Tuning a nanobody against a gene transfer agent protein

The target is a gene transfer agent family protein from Hyphomicrobiales, or possibly one domain of it: MANRYRGEASLETPDGALTLRLSLDALARLETAFNVETLGALTETLVGGDLTAHQLQTVLLEALVAGGDVDRPKAEARLRQIGTPLTLRQAYVDLMRATFAP

The starting binder is a nanobody (VHH) of 119 residues: QVQLQESGGGLVQAGGSLRLSCAASGSIDGIGIRGWYRQAPGKLRELVAAIEASGATSYADSVKGRFTISRDNAKNTVYLQMNSLKAEDTAVYYCNAIAIGPTRIERYWGQGTQVTVSS

Here is the predicted structure of the unmutated complex.
């Protein structure tokens, strides 16, 4: 299981659990992807309102890559395999809790 | 479950000061009280000031240098010190909190406190 004390969450896949983490690099990439200039504005986007499906997928992709178990092409493939909105949304909540409420 | 109580609003002359307080009635799992928003008649609600868990603060351009957000963790309270008030600061001010529970993220709003700045 991912270590919450290191800001990690887990994404369950048929092939096992993968680590999710919003490193400083991942946060910087998300600032660029969401066209925001501050961590405060990014935080508002991440937890202050509803994300589109595309935004949710973008956050999980960057978090998977930062988690270190898979490279970007494999992270993209894993997200396509998972398929269920409930699993992705639960992973997102877990990631937000690990990031903002360790 | 959690209620937010704003206080400190009122009528004040331009150039004056007010201090708003937002207290939570219980524990907020997650970020907690995040900041202050305001809504003037006929306008959309806008973020005025935010304070992050780290203590980092951010402000709308229209209030920078005049408003200061702060937190007292012992009292579970967030403050907005408003100085050099202008007529355009007239609005209902709301505090906001975010809970990140085991299965969902929830936003909480207070009922608001009116700030009226007379010229």
């Amino acid at each position: 299981m991912a270590n919450r004390y290191r800001g990690e969450a887990s994404l369950e896949t048929p092939d096992g659990a993968l680590t999710l983490r919003l490193s400083l690099d991942a946060l910087a990439r998300l600032e660029t992807a969401f066209n925001v200039e501050t961590l405060g504005a990014l935080t508002e986007t991440l937890v202050g309102g509803d994300l589109t499906a595309h935004q949710l997928q973008t956050v999980l992709l960057e978090a998977l890559v930062a988690g270190g178990d898979v490279d970007r092409p494999k992270a993209e493939a894993r997200l396509r395999q998972i398929g269920t909105p409930l699993t992705l949304r639960q992973a997102y909540v877990d990631l937000m809790r690990a990031t903002f409420a360790p | 479950q959690v209620q937010l109580q704003e206080s400190g609003g009122g009528l004040v002359q331009a150039g004056g000061s007010l201090r708003l307080s937002c207290a939570a009635s219980g524990s907020i799992d997650g970020i907690g009280i995040r900041g202050w928003y305001r809504q003037a008649p006929g306008k959309l609600r806008e973020l005025v000031a935010a304070i992050e868990a780290s203590g980092a603060t951010s402000y709308a351009d229209s209030v920078k240098g005049r408003f200061t957000i702060s937190r007292d963790n012992a009292k579970n309270t967030v403050y907005l010190q408003m100085n050099s008030l202008k007529a355009e600061d007239t609005a209902v001010y709301y505090c906001n909190a975010i809970a990140i529970g085991p299965t969902r993220i929830e936003r909480y709003w207070g009922q608001g406190t009116q700030v009226t700045v007379s010229s």

The site is mostly helical and joins two stretches of the target. One offers acidic E44 and hydrophobic V47, and the other offers hydrophobic M96 and F100 alongside polar Q90 and basic R97. At the start, binder I31 in the CDR1 loop and I98, I100 and I105 in CDR3 cover the hydrophobic residues. Binder R34 and R107 form salt bridges with target E44, and framework Y37 hydrogen-bonds to it. The CDR3 backbone adds hydrogen bonds to target Q90 and R97.

Numbering is sequential along each chain and follows no antibody scheme. All structures and outcomes here are computed predictions, not measurements. A script picks the mutations, applying each round's changes to the best design so far.

Round 1 tries R34→D + G101→D, and the design ranks far worse. Binder R34 had paired with target E44 and hydrogen-bonded to the backbone of G40, while the backbone of binder G101 bonded to target R97. The variant cannot be placed reliably on the target. An acid facing E44 may be repelled, but losing glycine's flexibility could also matter. Both mutations are dropped.

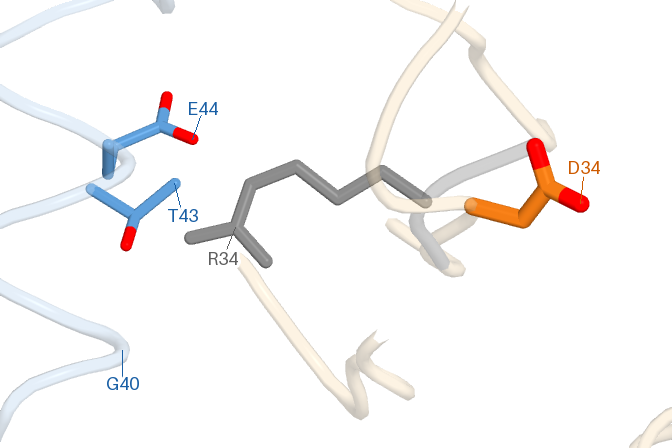
R34→D laid onto the earlier pose, with the old side chain gray, the new one orange, and target G40, T43 and E44 blue. Dashes in these pictures mark polar contacts in a single prediction; the text follows the consensus of the predictions, so the two can differ.

In round 2, G30→D + I98→V ranks better, and both are kept. In CDR1, G30 only grazed target F100 and A101, whereas D30 forms a salt bridge with target R97. The smaller V98 still meets target V47, and new packing appears between binder I33 and V47 and between binder Y37 and target E44. The charge pair is an appealing explanation, though neither mutation is tested alone.

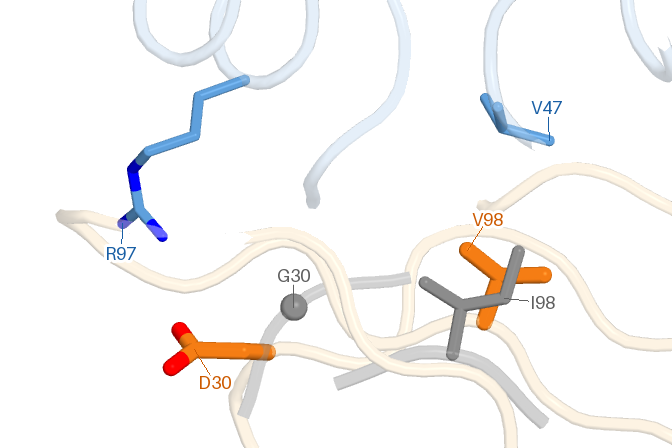
G30→D + I98→V near target V47 and R97, with the old binder laid onto the new pose.

Round 3 makes R107→M, and the modelled interaction gets much weaker. Methionine is long but uncharged, so it cannot replace this CDR3 arginine's salt bridge to target E44. That loss is the likely cause, although there is no dependable pose to inspect. R107 stays.

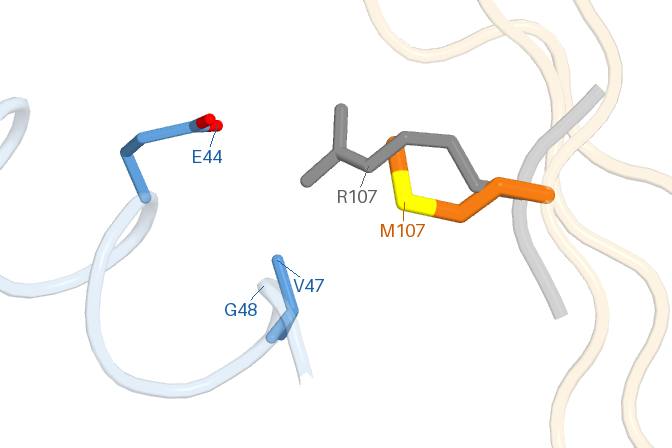
R107→M laid onto the earlier pose, beside target E44, V47 and G48.

With E106→D in round 4, the ranking hardly moves. Neither acid makes a lasting contact with the target from this CDR3 position, so shortening it probably disturbs little. The mutation is not adopted.

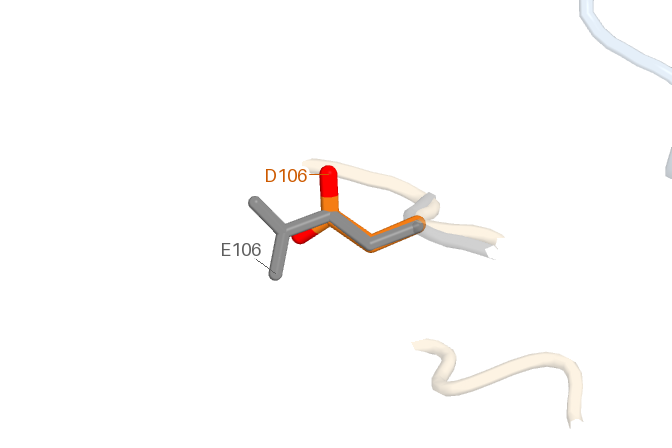
E106→D, with no target residue close enough to be drawn.

Round 5 combines I31→Y + G101→D and ranks far worse. Binder I31 had only brushed target P102, and the G101 backbone had bonded to target R97. No trustworthy complex emerges. G101→D has now appeared in two large setbacks, which casts suspicion on it, but the bulky tyrosine could also be responsible. Neither is kept.

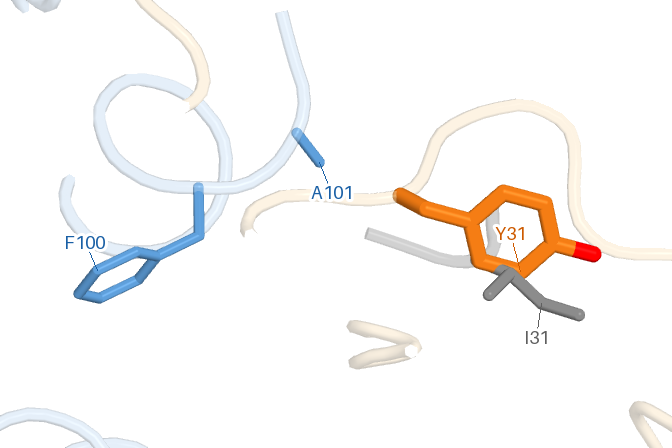
I31→Y beside target F100 and A101.

Round 6 brings V98→I + I100→V, which greatly weakens the modelled interaction. Binder position 98 touches target V47 either way. V100 retains the contacts with target M96 and R97 but no longer reaches F100, and binder G101 loses its bond to R97. Trimming a carbon from position 100 may leave the hydrophobic patch less well covered, though the reversion at 98 may contribute. The pair is discarded.

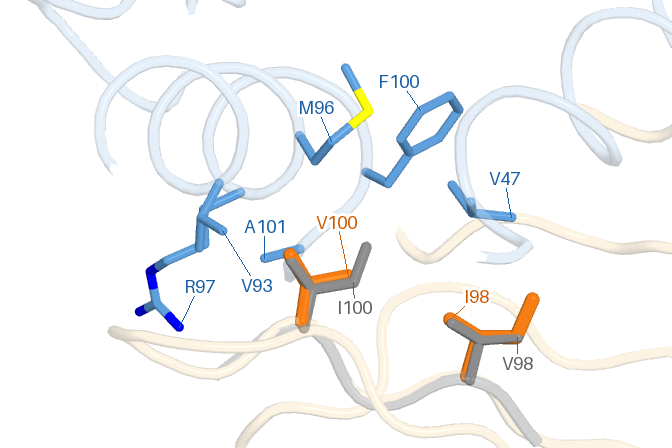
V98→I + I100→V among target V47, V93, M96, R97, F100 and A101.

In round 7, I100→Y + R107→H ranks worse and is set aside. Binder Y100 gains target V93 and A101 but loses F100. H107 gives up the salt bridge to target E44, instead bonding to the V47 backbone and resting on G48. Elsewhere, binder R34 pairs with target E44, T103 meets target Q90 and I105 meets target V93, while binder I33 loses its packing and binder P102 its hydrogen bond. The new contacts apparently do not repay those lost.

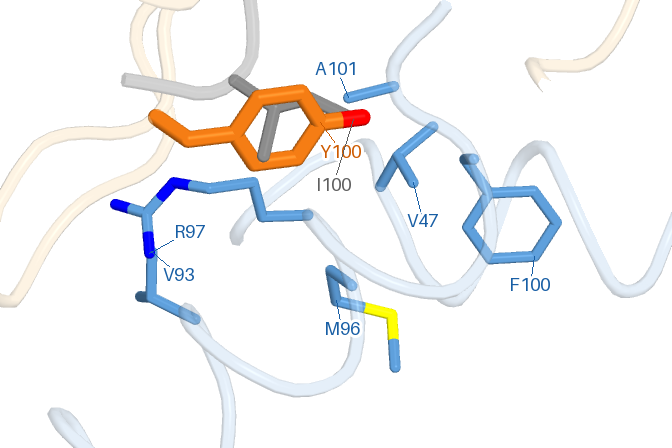
I100→Y among target V47, V93, M96, R97, F100 and A101.

Round 8 tests P102→E in the binder, and it ranks about the same. This CDR3 residue bonds to target Q90 through its backbone, which glutamate does too. The bond from binder G101 to target R97 disappears without evident cost. Proline remains.

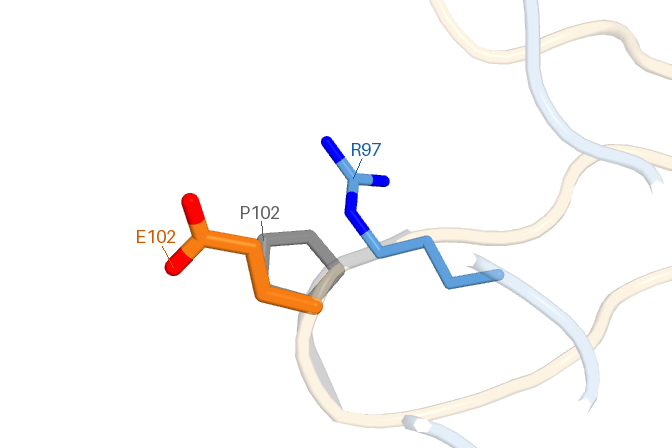
Binder P102→E near target R97.

Round 9 introduces E52→Y, and the modelled interaction gets stronger. In CDR2, E52 lay against target F100, while Y52 spans both F100 and T43. An aromatic ring plausibly suits the phenyl ring and threonine's methyl group better than a charged carboxylate does. Binder G101 again loses its bond to target R97, suggesting that this bond is dispensable. Y52 joins the best design so far.

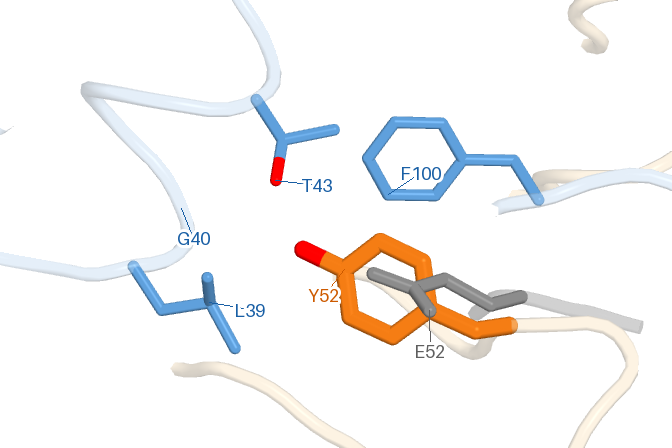
E52→Y beside target L39, G40, T43 and F100.

In round 10, G32→F ranks better and is carried forward. This CDR1 glycine made only glancing contact with target F100, A101 and P102 at the end of the chain. Phenylalanine settles against those residues and target R97, probably covering surface that was out of reach without a side chain.

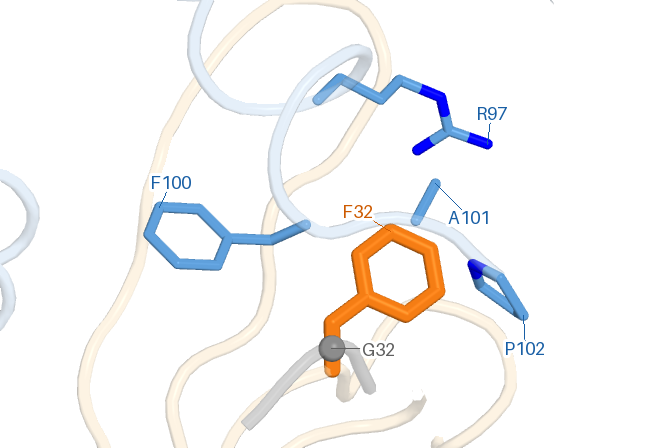
G32→F beside target R97, F100, A101 and P102.

Round 11 makes the reversion Y52→E, and the design ranks far worse. Glutamate keeps the contact with target F100 but loses T43. This mirrors round 9 and suggests that the tyrosine still matters with binder F32 in place, so Y52 stays.

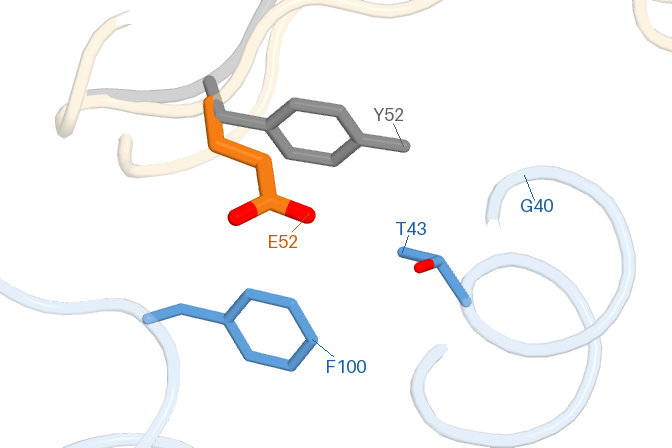
Y52→E beside target G40, T43 and F100.

Binder P102→K, in round 12, leaves the modelled interaction essentially unchanged. The backbone bond to target Q90 persists. Since neither an acid nor a base has shifted the ranking, side-chain charge seems unimportant here. Lysine is not adopted.

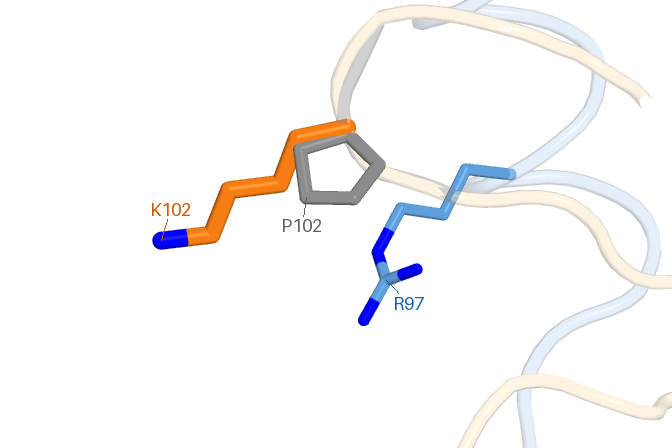
Binder P102→K near target R97.

Round 13 tries Y52→R, which ranks far worse and is rejected. Tyrosine had covered target T43 and F100, and the arginine variant yields no reliable pose. Size alone seems insufficient, as a flexible, charged side chain is probably a poor substitute for the ring.

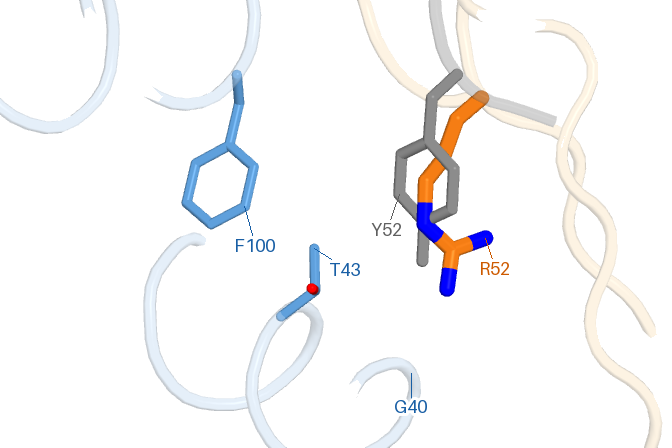
Y52→R beside target G40, T43 and F100.

In round 14, A53→V + I105→Y makes the modelled interaction much weaker. Binder A53 in CDR2 had touched target P102, and I105 had nestled among target V47, Y92 and M96. Both replacements add bulk and could crowd the interface, but with the variant's placement uncertain, neither can be singled out. Both are dropped.

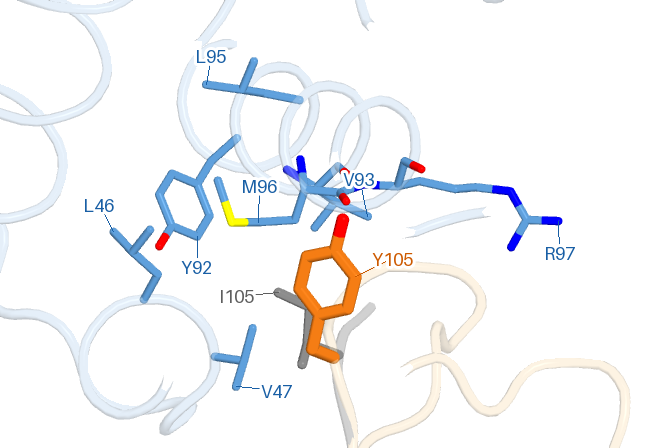
I105→Y laid onto the earlier pose, among target L46, V47, Y92, V93, L95, M96 and R97.

Round 15 tests I105→L, and it ranks far worse. Leucine matches isoleucine in size and hydrophobicity but branches one carbon farther from the backbone. The fit against target V47, Y92 and M96 may therefore depend on exact shape, or the loop may need isoleucine's backbone preferences. No credible pose is available to settle this, and I105 is retained.

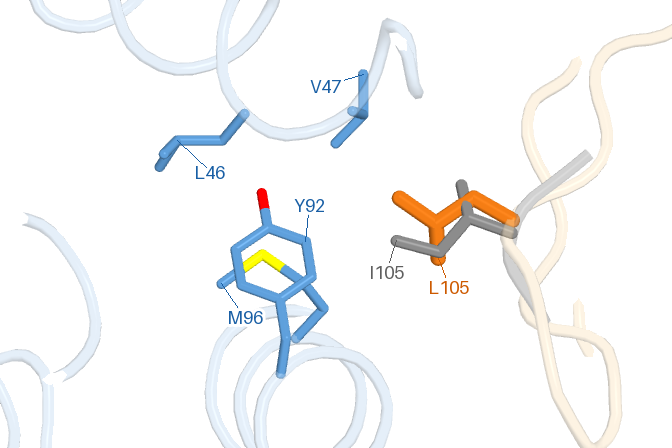
I105→L among target L46, V47, Y92 and M96.

Round 16 returns to binder P102→E, now alongside F32 and Y52, and the ranking stays about level. As before, the backbone keeps its bond to target Q90 with either side chain. The best design so far keeps its proline.

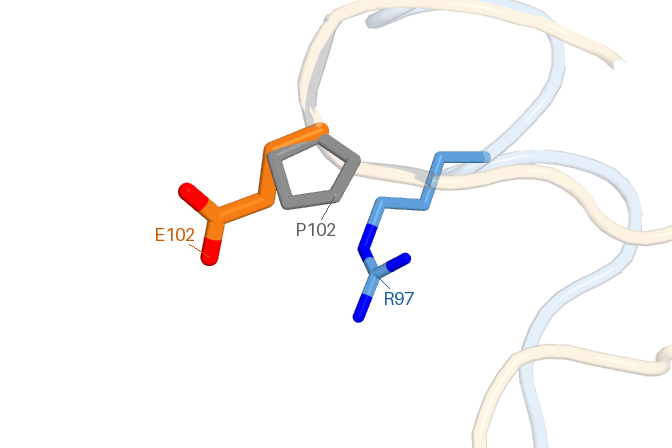
Binder P102→E with target R97 nearby.

With Y52→G in round 17, the modelled interaction weakens sharply. Glycine removes the whole side chain that lay against target T43 and F100, and the binder no longer has a well-defined placement. Merely avoiding a charge here is evidently not enough, which points to the ring's own packing. Y52 is kept.

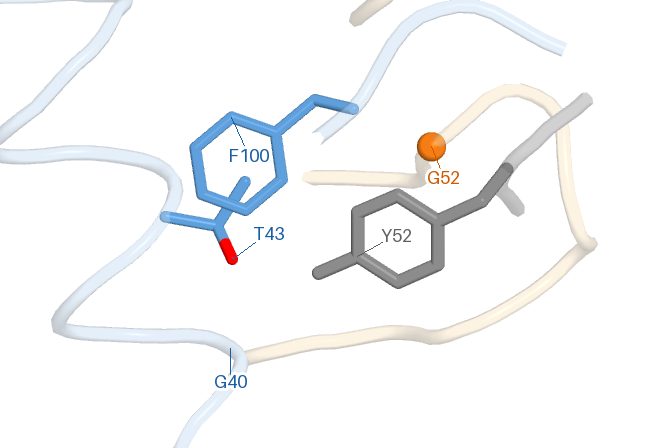
Y52→G beside target G40, T43 and F100.

Round 18 makes I105→P and ranks far worse. Proline restricts the backbone and removes its amide hydrogen, so it could distort CDR3 as well as forfeit isoleucine's fit against target V47, Y92 and M96. The predicted complex is too uncertain to show which, and the mutation is discarded.

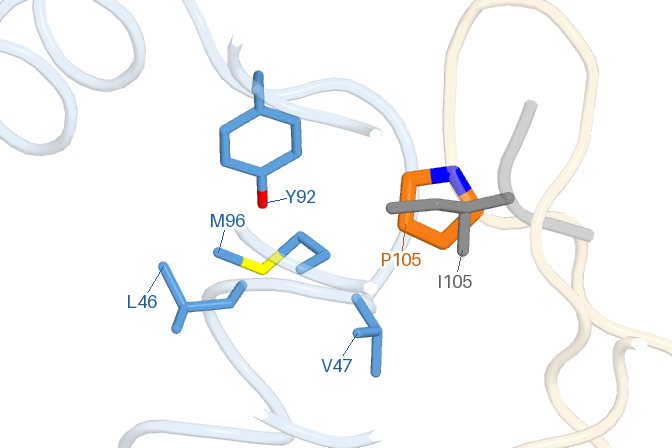
I105→P among target L46, V47, Y92 and M96.

In round 19, V98→L ranks far worse, so valine stays. Valine and isoleucine both rested on target V47 from this position, whereas leucine gives no convincing pose. The first two branch right next to the backbone, and that shape may be what this spot accommodates.

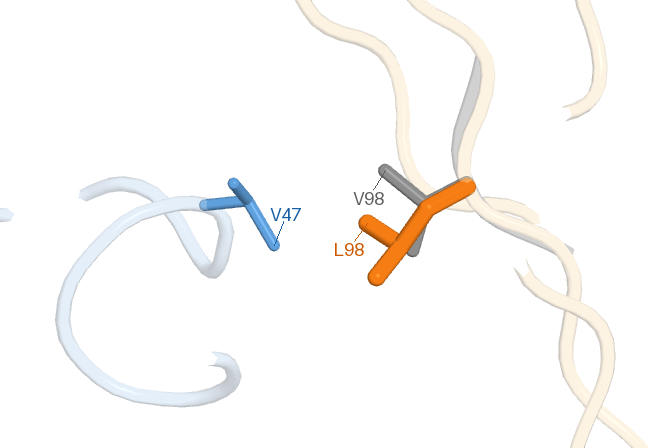
V98→L beside target V47.

The best design overall comes from round 10. It carries G30→D + G32→F + E52→Y + I98→V, ranks far better than the start, and has a confidently predicted interface.

Its sequence is: QVQLQESGGGLVQAGGSLRLSCAASGSIDDIFIRGWYRQAPGKLRELVAAIYASGATSYADSVKGRFTISRDNAKNTVYLQMNSLKAEDTAVYYCNAVAIGPTRIERYWGQGTQVTVSS

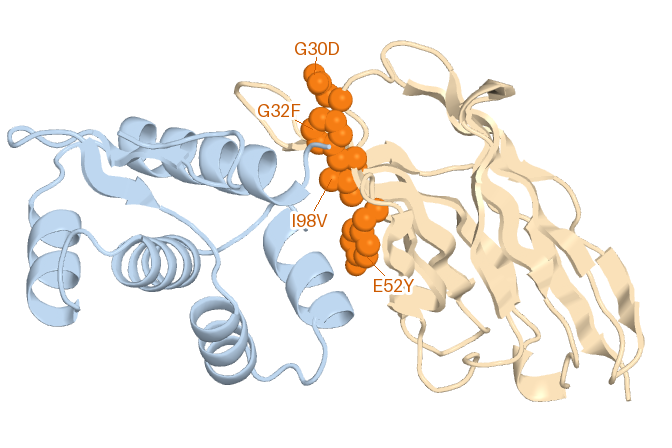
The whole final complex, with the target pale blue, the binder pale orange and the side chains that differ from the start as orange spheres.

Against this target, the predictions favor a closely fitted hydrophobic core. Binder I33 and V98 cover target V47, binder I100 lies against target M96, R97 and F100, and binder I105 sits among target V47, Y92 and M96. They also favor aromatic rings around target F100, with phenylalanine at binder position 32 and tyrosine at 52, each supported by a mutation tested alone.

Around that core, the predictions favor complementary charges. Binder R107 pairs with target E44, with Y37 adding a hydrogen bond. Binder D30 pairs with target R97, although its benefit is seen only together with V98. Binder positions 102 and 106, which touch the target through the backbone or not steadily at all, tolerate the substitutions tried.

The changes to avoid, by these predictions, are losing the positive charge at 107, replacing the ring at 52 with glycine or a charged residue, and putting proline at 105. Aspartate at 34 or 101 and a resized side chain at 100 are suspect, but appear only in paired mutations. Even leucine ranks far worse at 98 and 105, so the core seems to need a particular side-chain shape as well as hydrophobicity.